The target is the 13 kDa ribonucleoprotein-associated protein of eukaryotes: MSAPNPKAFPLADANLTNQILDLVQQAGQYKQLKKGANEATKTLNRGIAEFIVLTADTEPIEILLHLPLLCEDKNVPYVFVPSKTALGRACDVTRPVIACSVTTNEARELQSQIETIKRKIETLLI

The starting design is a 64-residue minibinder: SAKKRQLRRMKRLYRQLKQVLEENADDETEPFRTVRPTIKKVFREVKRRMAQLEVEIAEDEANQ

The two are predicted to dock like this:
Amino acid sequence: MSAPNPKAFPLADANLTNQILDLVQQAGQYKQLKKGANEATKTLNRGIAEFIVLTADTEPIEILLHLPLLCEDKNVPYVFVPSKTALGRACDVTRPVIACSVTTNEARELQSQIETIKRKIETLLI
Amino acid sequence: SAKKRQLRRMKRLYRQLKQVLEENADDETEPFRTVRPTIKKVFREVKRRMAQLEVEIAEDEANQ
């Protein structure tokens, strides 16, 4: 067991990670998901990001760190999960995904679940 | 306050990213080569927002 990377803050525990990954999978089905660090950056600049998921096992992790800072600037919650491979599976791709964005949708079918996850992420950022 | 905690996080992240740019100034590998322009753009945008947040905190304290 290695120590968590301190730059991967905040890190979701196992239970919250499972909830986040389940919601990411559903967001993909509702076309409320953008995959990749560049796509996540675009959603933040466009004001359509609900929350951002990053991965703690990205090496070098520093290639992700503009996203937490931009999230703070845009008042968007952000959270690290432990595994880019697991995030890739949740995004329904066969490659690792180092970051993704769960986005808004006019239909709002996932809105209750998104708000629940956003509140949990916000408690980690205290 | 929540604004003070947010500003503290933003200052920490800003310092971490600045250190990354300085430590990897000569790194032409694809992760840093590609992401470096994005980091620089974020610096410019966020620097103004952090200064604005400092003013808001001072105004909130003056009104308390």
């Amino acid at each position: 067991m290695s120590a968590p990377n301190p730059k991967a803050f905040p890190l979701a525990d196992a239970n919250l990670t499972n909830q986040i990954l389940d919601l990411v999978q559903q967001a993909g089905q509702y076309k409320q998901l953008k995959k990749g660090a560049n796509e996540a950056t675009k959603t933040l600049n466009r004001g359509i990001a609900e929350f951002i998921v990053l991965t703690a096992d990205t090496e070098p992790i520093e290639i992700l760190l503009h996203l937490p800072l931009l999230c703070e600037d845009k008042n968007v919650p952000y959270v690290f999960v432990p595994s880019k491979t697991a995030l890739g599976r949740a995004c329904d791709v066969t490659r690792p995904v180092i970051a993704c964005s769960v986005t808004t949708n006019e239909a709002r079918e996932l809105q209750s679940q998104i708000e629940t996850i956003k509140r949990k992420i916000e408690t980690l950022l205290i | 306050s929540a604004k003070k905690r947010q500003l503290r996080r933003m200052k920490r992240l800003y310092r971490q990213l600045k250190q990354v740019l300085e430590e990897n100034a000569d790194d032409e590998t694809e992760p840093f080569r590609t992401v470096r322009p994005t980091i620089k753009k974020v610096f410019r945008e966020v620097k103004r927002r952090m200064a604005q947040l400092e003013v808001e905190i001072a105004e909130d304290e003056a009104n308390q």

The site centres on a target helix that offers a nonpolar patch (L65, P68, L69) around H66, with acidic E62 at one end and E72 and D73 at the other. The binder lays two helices against it. Every structure and binding verdict here is a computed prediction, untested by experiment. Each candidate is built on the best design so far, the incumbent, and compared with it.

Q: Binder A51, in helix 2, makes no steady target contact. Before I order A51K, is it predicted to hurt binding?

A: No, it is essentially neutral in the prediction. Lysine makes no steady contact either, probably because this position lies outside the interface. The start remains the incumbent.

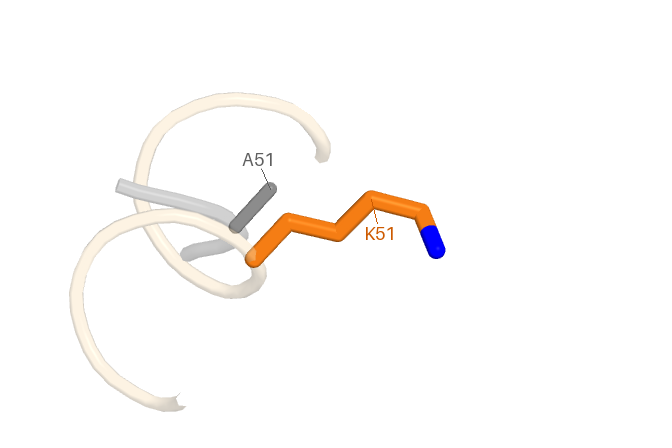
A51K, with the old side chain gray and the new one orange; target residues, blue in close-ups, are too distant to be drawn here. These views use one predicted model apiece and draw its polar contacts as dashes; the description keeps to bonds found in a majority of the models.

Q: Binder L13, in helix 1, rests on target P68 and L69. Does L13V damage predicted binding?

A: It does; modelled binding suffers, and leucine stays. Valine touches the same residues, but its shorter, beta-branched side chain may fit them less well and is less suited to a helix.

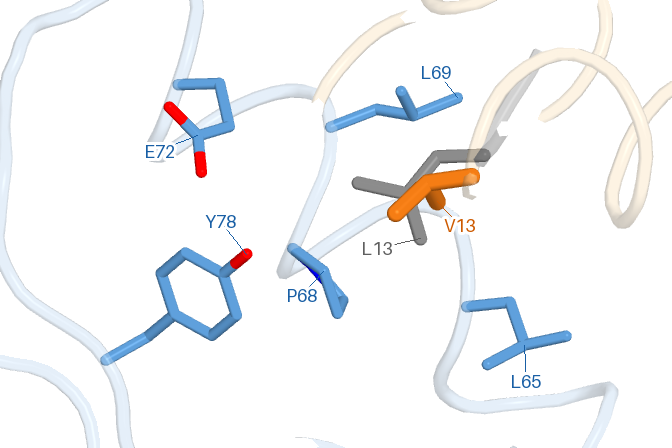
L13V beside target L65, P68, L69, E72 and Y78.

Q: Binder Y14, in helix 1, only grazes target L69. Is Y14M predicted to bind more strongly?

A: Yes, the predicted gain is large, and Y14M becomes the incumbent. Methionine settles against L69, perhaps because a flexible side chain fits more easily in this setting. Binder I39 and V42 gain contacts with target H66 and L70, respectively. Binder L17 leaves target L69, and binder E45 no longer sits near the like charge of target D73.

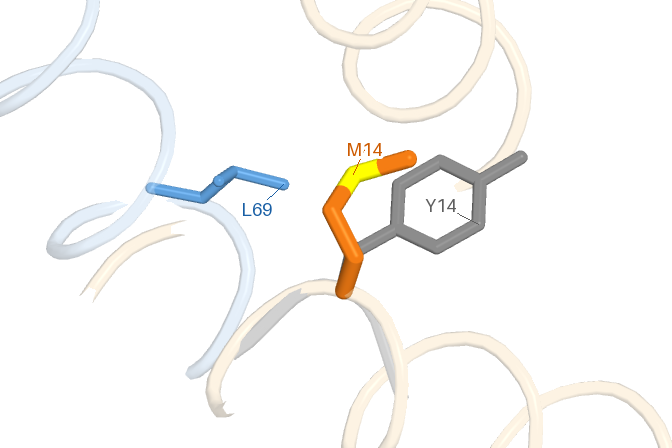
Y14M beside target L69.

Q: Binder L17, in helix 1, lies against target L65 and H66, while binder R49, in helix 2, forms a salt bridge with target D73 near the positive K74. Before I order L17K with R49A, should I expect weaker binding?

A: Yes, predicted binding suffers badly, and neither mutation is kept. The binder cannot be placed reliably, so there are no new contacts to read. Burying a charge and removing a salt bridge could each be costly, and this pair does not separate them.

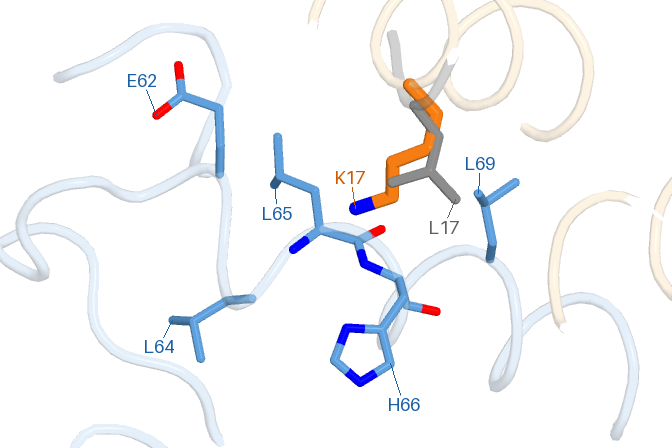
L17K with target E62, L64, L65, H66 and L69.

Q: Take binder L17 again, on target L65 and H66. Does L17Y alone damage modelled binding?

A: It does, severely, in the model, so leucine stays. Tyrosine finds no steady contact, binder V46 loses target D73, and binder E45 again approaches that acidic residue. The ring is probably too bulky for this spot.

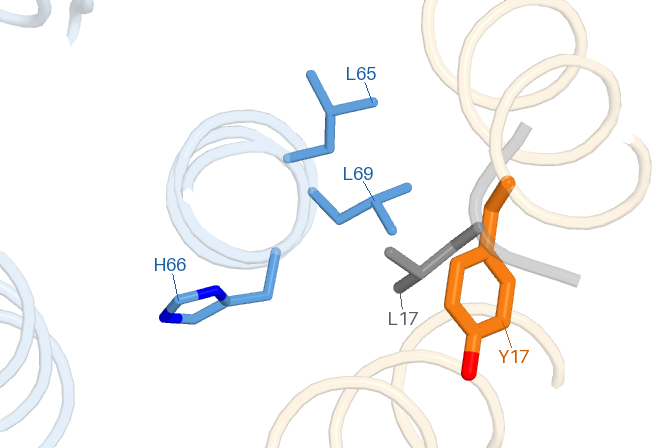
L17Y with target L65, H66 and L69.

Q: Binder R5, early in helix 1, just brushes target I126. Is R5E predicted to bind more strongly?

A: No, it is predicted to bind more weakly and is set aside. Glutamate has no steady target contact. The contacts explain little here, though a negative charge may be unwelcome near the acidic end of the site.

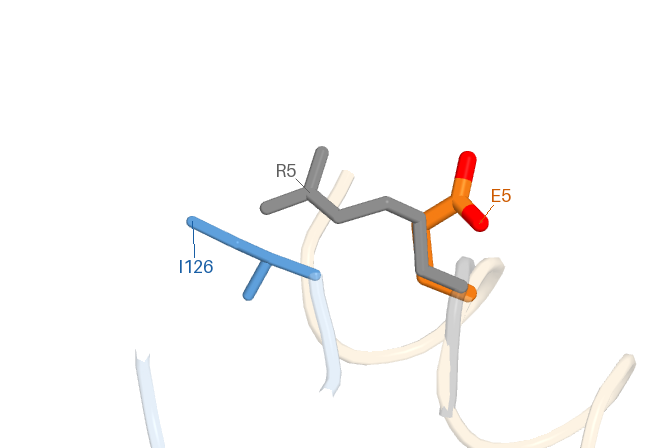
R5E near target I126.

Q: Before I order R5I, which replaces that same lightly engaged arginine, is it expected to hurt binding?

A: No, the computed effect is essentially neutral, and the incumbent stands. Isoleucine also makes no steady contact, which suggests that glutamate's trouble is its negative charge more than the loss of arginine.

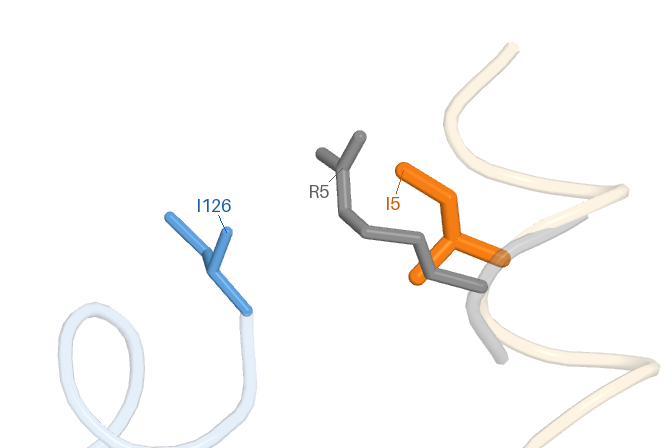
R5I near target I126.

Q: Does L17F, at the binder leucine touching target L65 and H66, damage predicted binding?

A: It does; predicted binding falls sharply, and the candidate is dropped. Phenylalanine reaches target L65, H66 and L69, but binder V42 loses target L70 and binder V46 loses target D73. A large ring may gain local contact at the price of displacing helix 2.

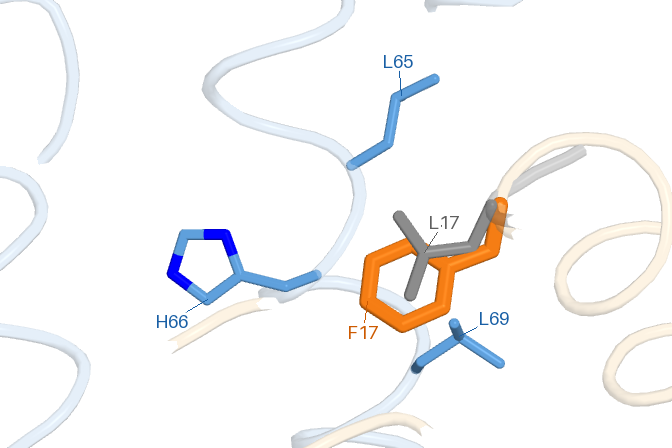
L17F with target L65, H66 and L69.

Q: Binder T38, in helix 2, skims target T41 and H66. Is T38Y predicted to bind more strongly?

A: No, modelled binding is weaker, so threonine stays. Tyrosine presses against both residues and binder L17 regains target L69, but binder I39 loses target H66. The ring may crowd its neighbour away from the histidine.

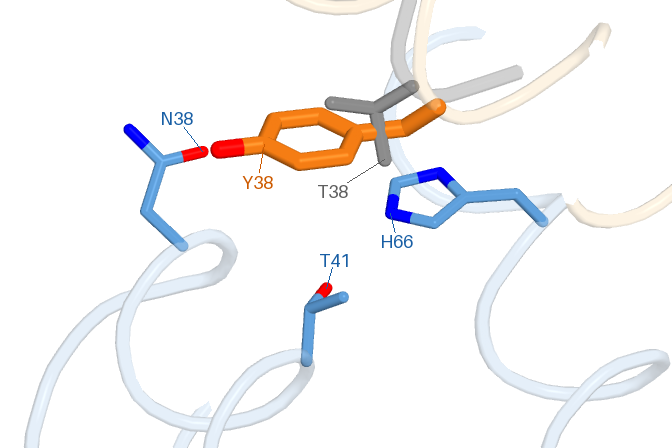
T38Y with target N38, T41 and H66.

Q: Binder I39, in helix 2, leans on target H66. Before I order I39Q, does the prediction say it hurts binding?

A: No, it is actually predicted to help, and I39Q joins Y14M in the incumbent. Glutamine keeps the packing and adds hydrogen bonds to H66 and the backbone of target E62, although binder L17 loses target L65. The amide probably satisfies polar groups that isoleucine can only cover.

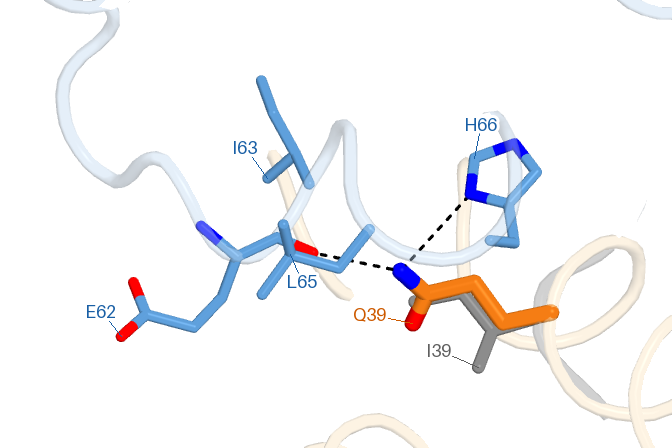
I39Q with target E62, I63, L65 and H66.

Q: Binder R5 has no steady target contact in this incumbent. Does R5W damage computed binding?

A: It doesn't; predicted binding is stable, and the incumbent is unchanged. Tryptophan finds no lasting partner either, which may explain the indifference. Binder V42 loses target L69 at no evident cost.

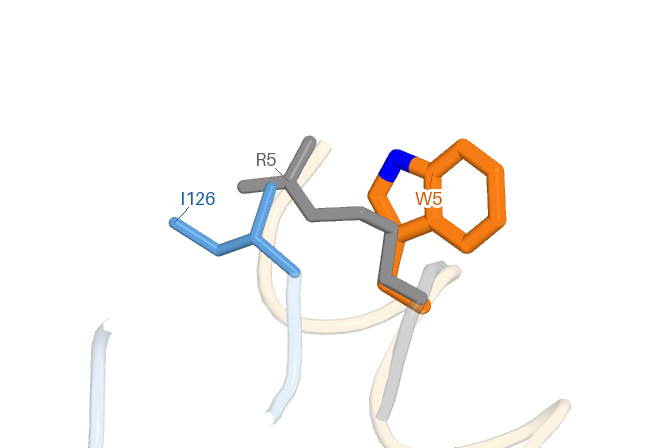
R5W near target I126.

Q: Binder L17 now rests on target H66, and binder V35, in helix 2, on target I63. Is L17Y with V35A predicted to bind more strongly?

A: No, it is predicted to bind far more weakly, and both mutations are discarded. Tyrosine contacts target L65, H66 and L69, while alanine scarcely reaches I63. Binder V42 loses target L69, and binder V46 loses target D73. This resembles the other rings at position 17, though V35A may add its own cost.

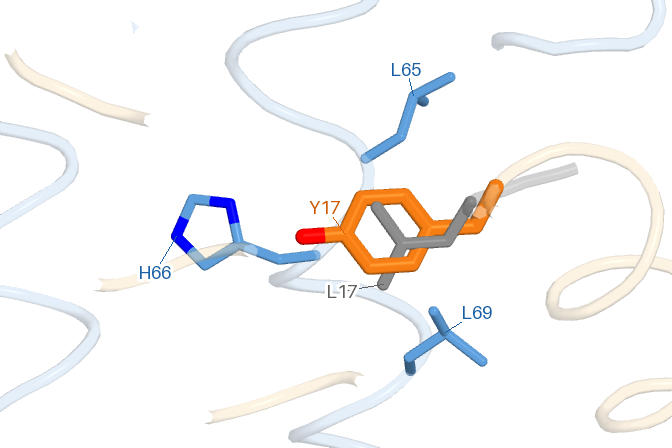
L17Y, from the pair with V35A, beside target L65, H66 and L69.

Q: Binder L13 still sits on target P68 and L69. Before I order L13N, should I expect binding to suffer?

A: No, the prediction is essentially neutral, and leucine is retained. Asparagine keeps both contacts and hydrogen-bonds to target Y78, while binder R12 meets target F9. Unlike valine, asparagine branches at the same carbon as leucine, and that shape and the new bond may offset its polarity.

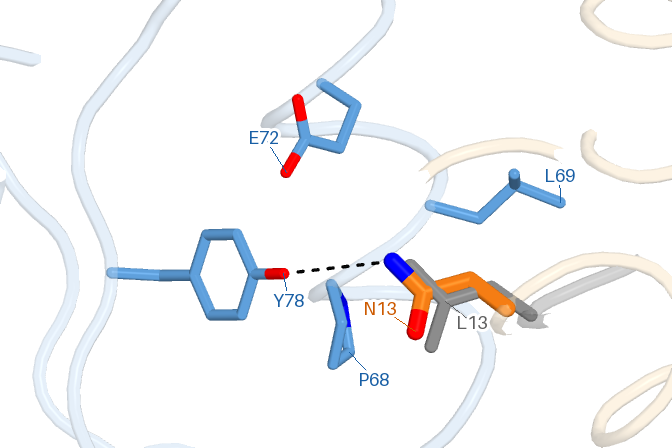
L13N with target P68, L69, E72 and Y78.

Q: Binder E54, in helix 2, has no steady partner on the target. Does E54K damage predicted binding?

A: It doesn't; modelled binding holds, as does the incumbent. Lysine is equally unengaged, so the charge reversal is probably too remote to matter.

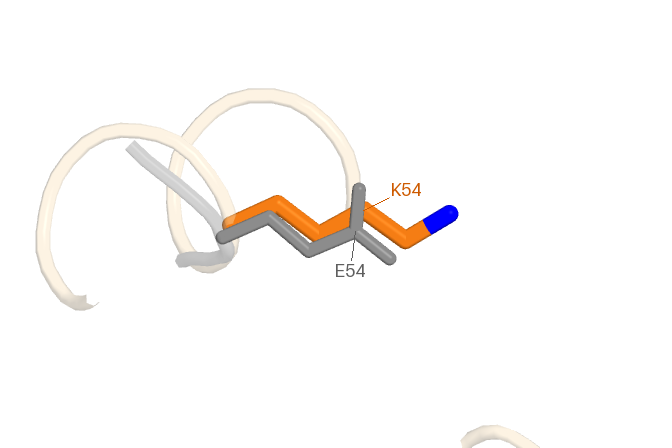
E54K, with no target residue near enough to be drawn.

Q: Binder R9, in helix 1, lies against target E72 and L125, with a salt bridge to the first and a hydrogen bond to the backbone of the second. Binder M14 touches target L69. Is R9M with M14Y predicted to bind more strongly?

A: Yes, predicted binding improves, and this candidate becomes the incumbent. Binder M9 rests on E72, and the restored Y14 now sits against L69. Binder R5 takes over the salt bridge and backbone bond, which may compensate for losing R9. Binder M10 gains L69 as V42 loses it, and binder Q6 loses its hydrogen bond to target N75. Neither mutation can be credited alone.

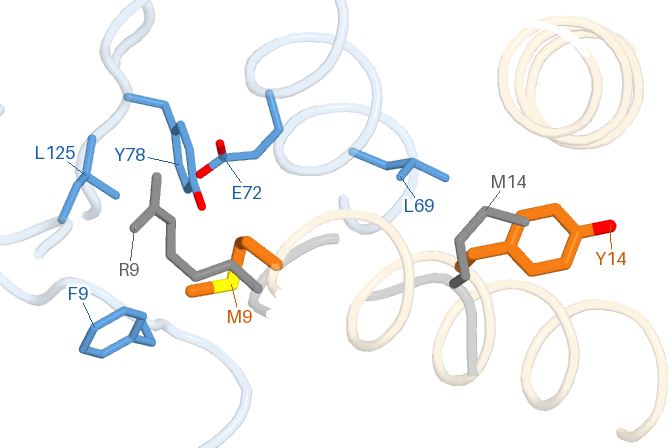
R9M and M14Y with target F9, L69, E72, Y78 and L125.

Q: Binder M9 touches target E72, and binder R49 makes its salt bridge with target D73. Before I order M9R with R49K, is the pair predicted to hurt binding?

A: No, computed binding is about the same, so the incumbent stays. Binder R9 reclaims the bonds to target E72 and L125 from R5, while binder K49 touches D73 without a salt bridge. Binder Q6 gains hydrogen bonds to target E72 and N75, and binder V42 regains target L69 as binder L17 loses it. These gains and losses may cancel.

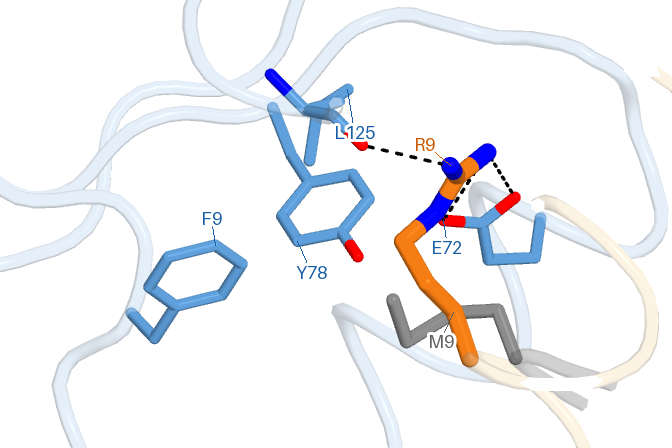
M9R with target F9, E72, Y78 and L125.

The best design overall comes from the R9M and M14Y candidate. It differs from the start only by R9M and I39Q and is predicted to bind far better, with a confidently modelled interface: SAKKRQLRMMKRLYRQLKQVLEENADDETEPFRTVRPTQKKVFREVKRRMAQLEVEIAEDEANQ

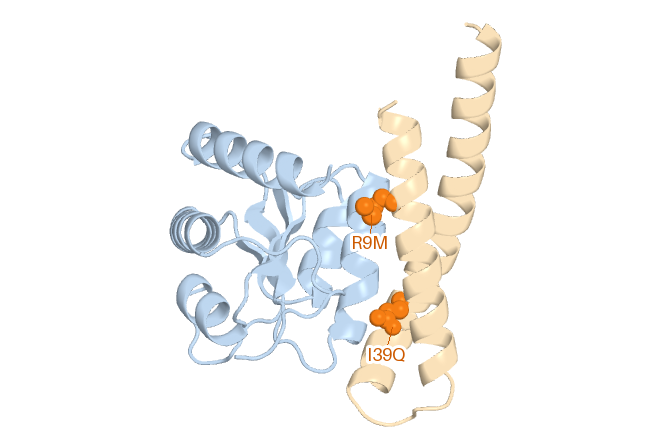
The final complex, with the target pale blue, the binder pale orange and the side chains that differ from the start as orange spheres.

What does this target want from a binder? The predictions favor nonpolar cover for target P68, L69 and L70, supplied by binder M10, L13, Y14, V42 and V46, with binder P31, F32 and V35 around target P60 and I63. At binder position 17 they favor leucine against target H66, and at 39 a glutamine that bonds to H66 and the target E62 backbone.

At the acidic end, the best-ranked models place an arginine from binder position 5 or 9 on target E72 and the L125 backbone, and a basic residue at 49 beside target D73. Binder position 14 depends on context: methionine is strongly favored in the starting background, yet tyrosine serves in the best design, where it too lies against L69. Position 13 accepts leucine or asparagine.

On the binder, the predictions argue against aromatic rings at 17, tyrosine at 38, valine at 13, glutamate at 5, and L17K combined with R49A. Lysine at 51 or 54, away from the interface, makes little predicted difference.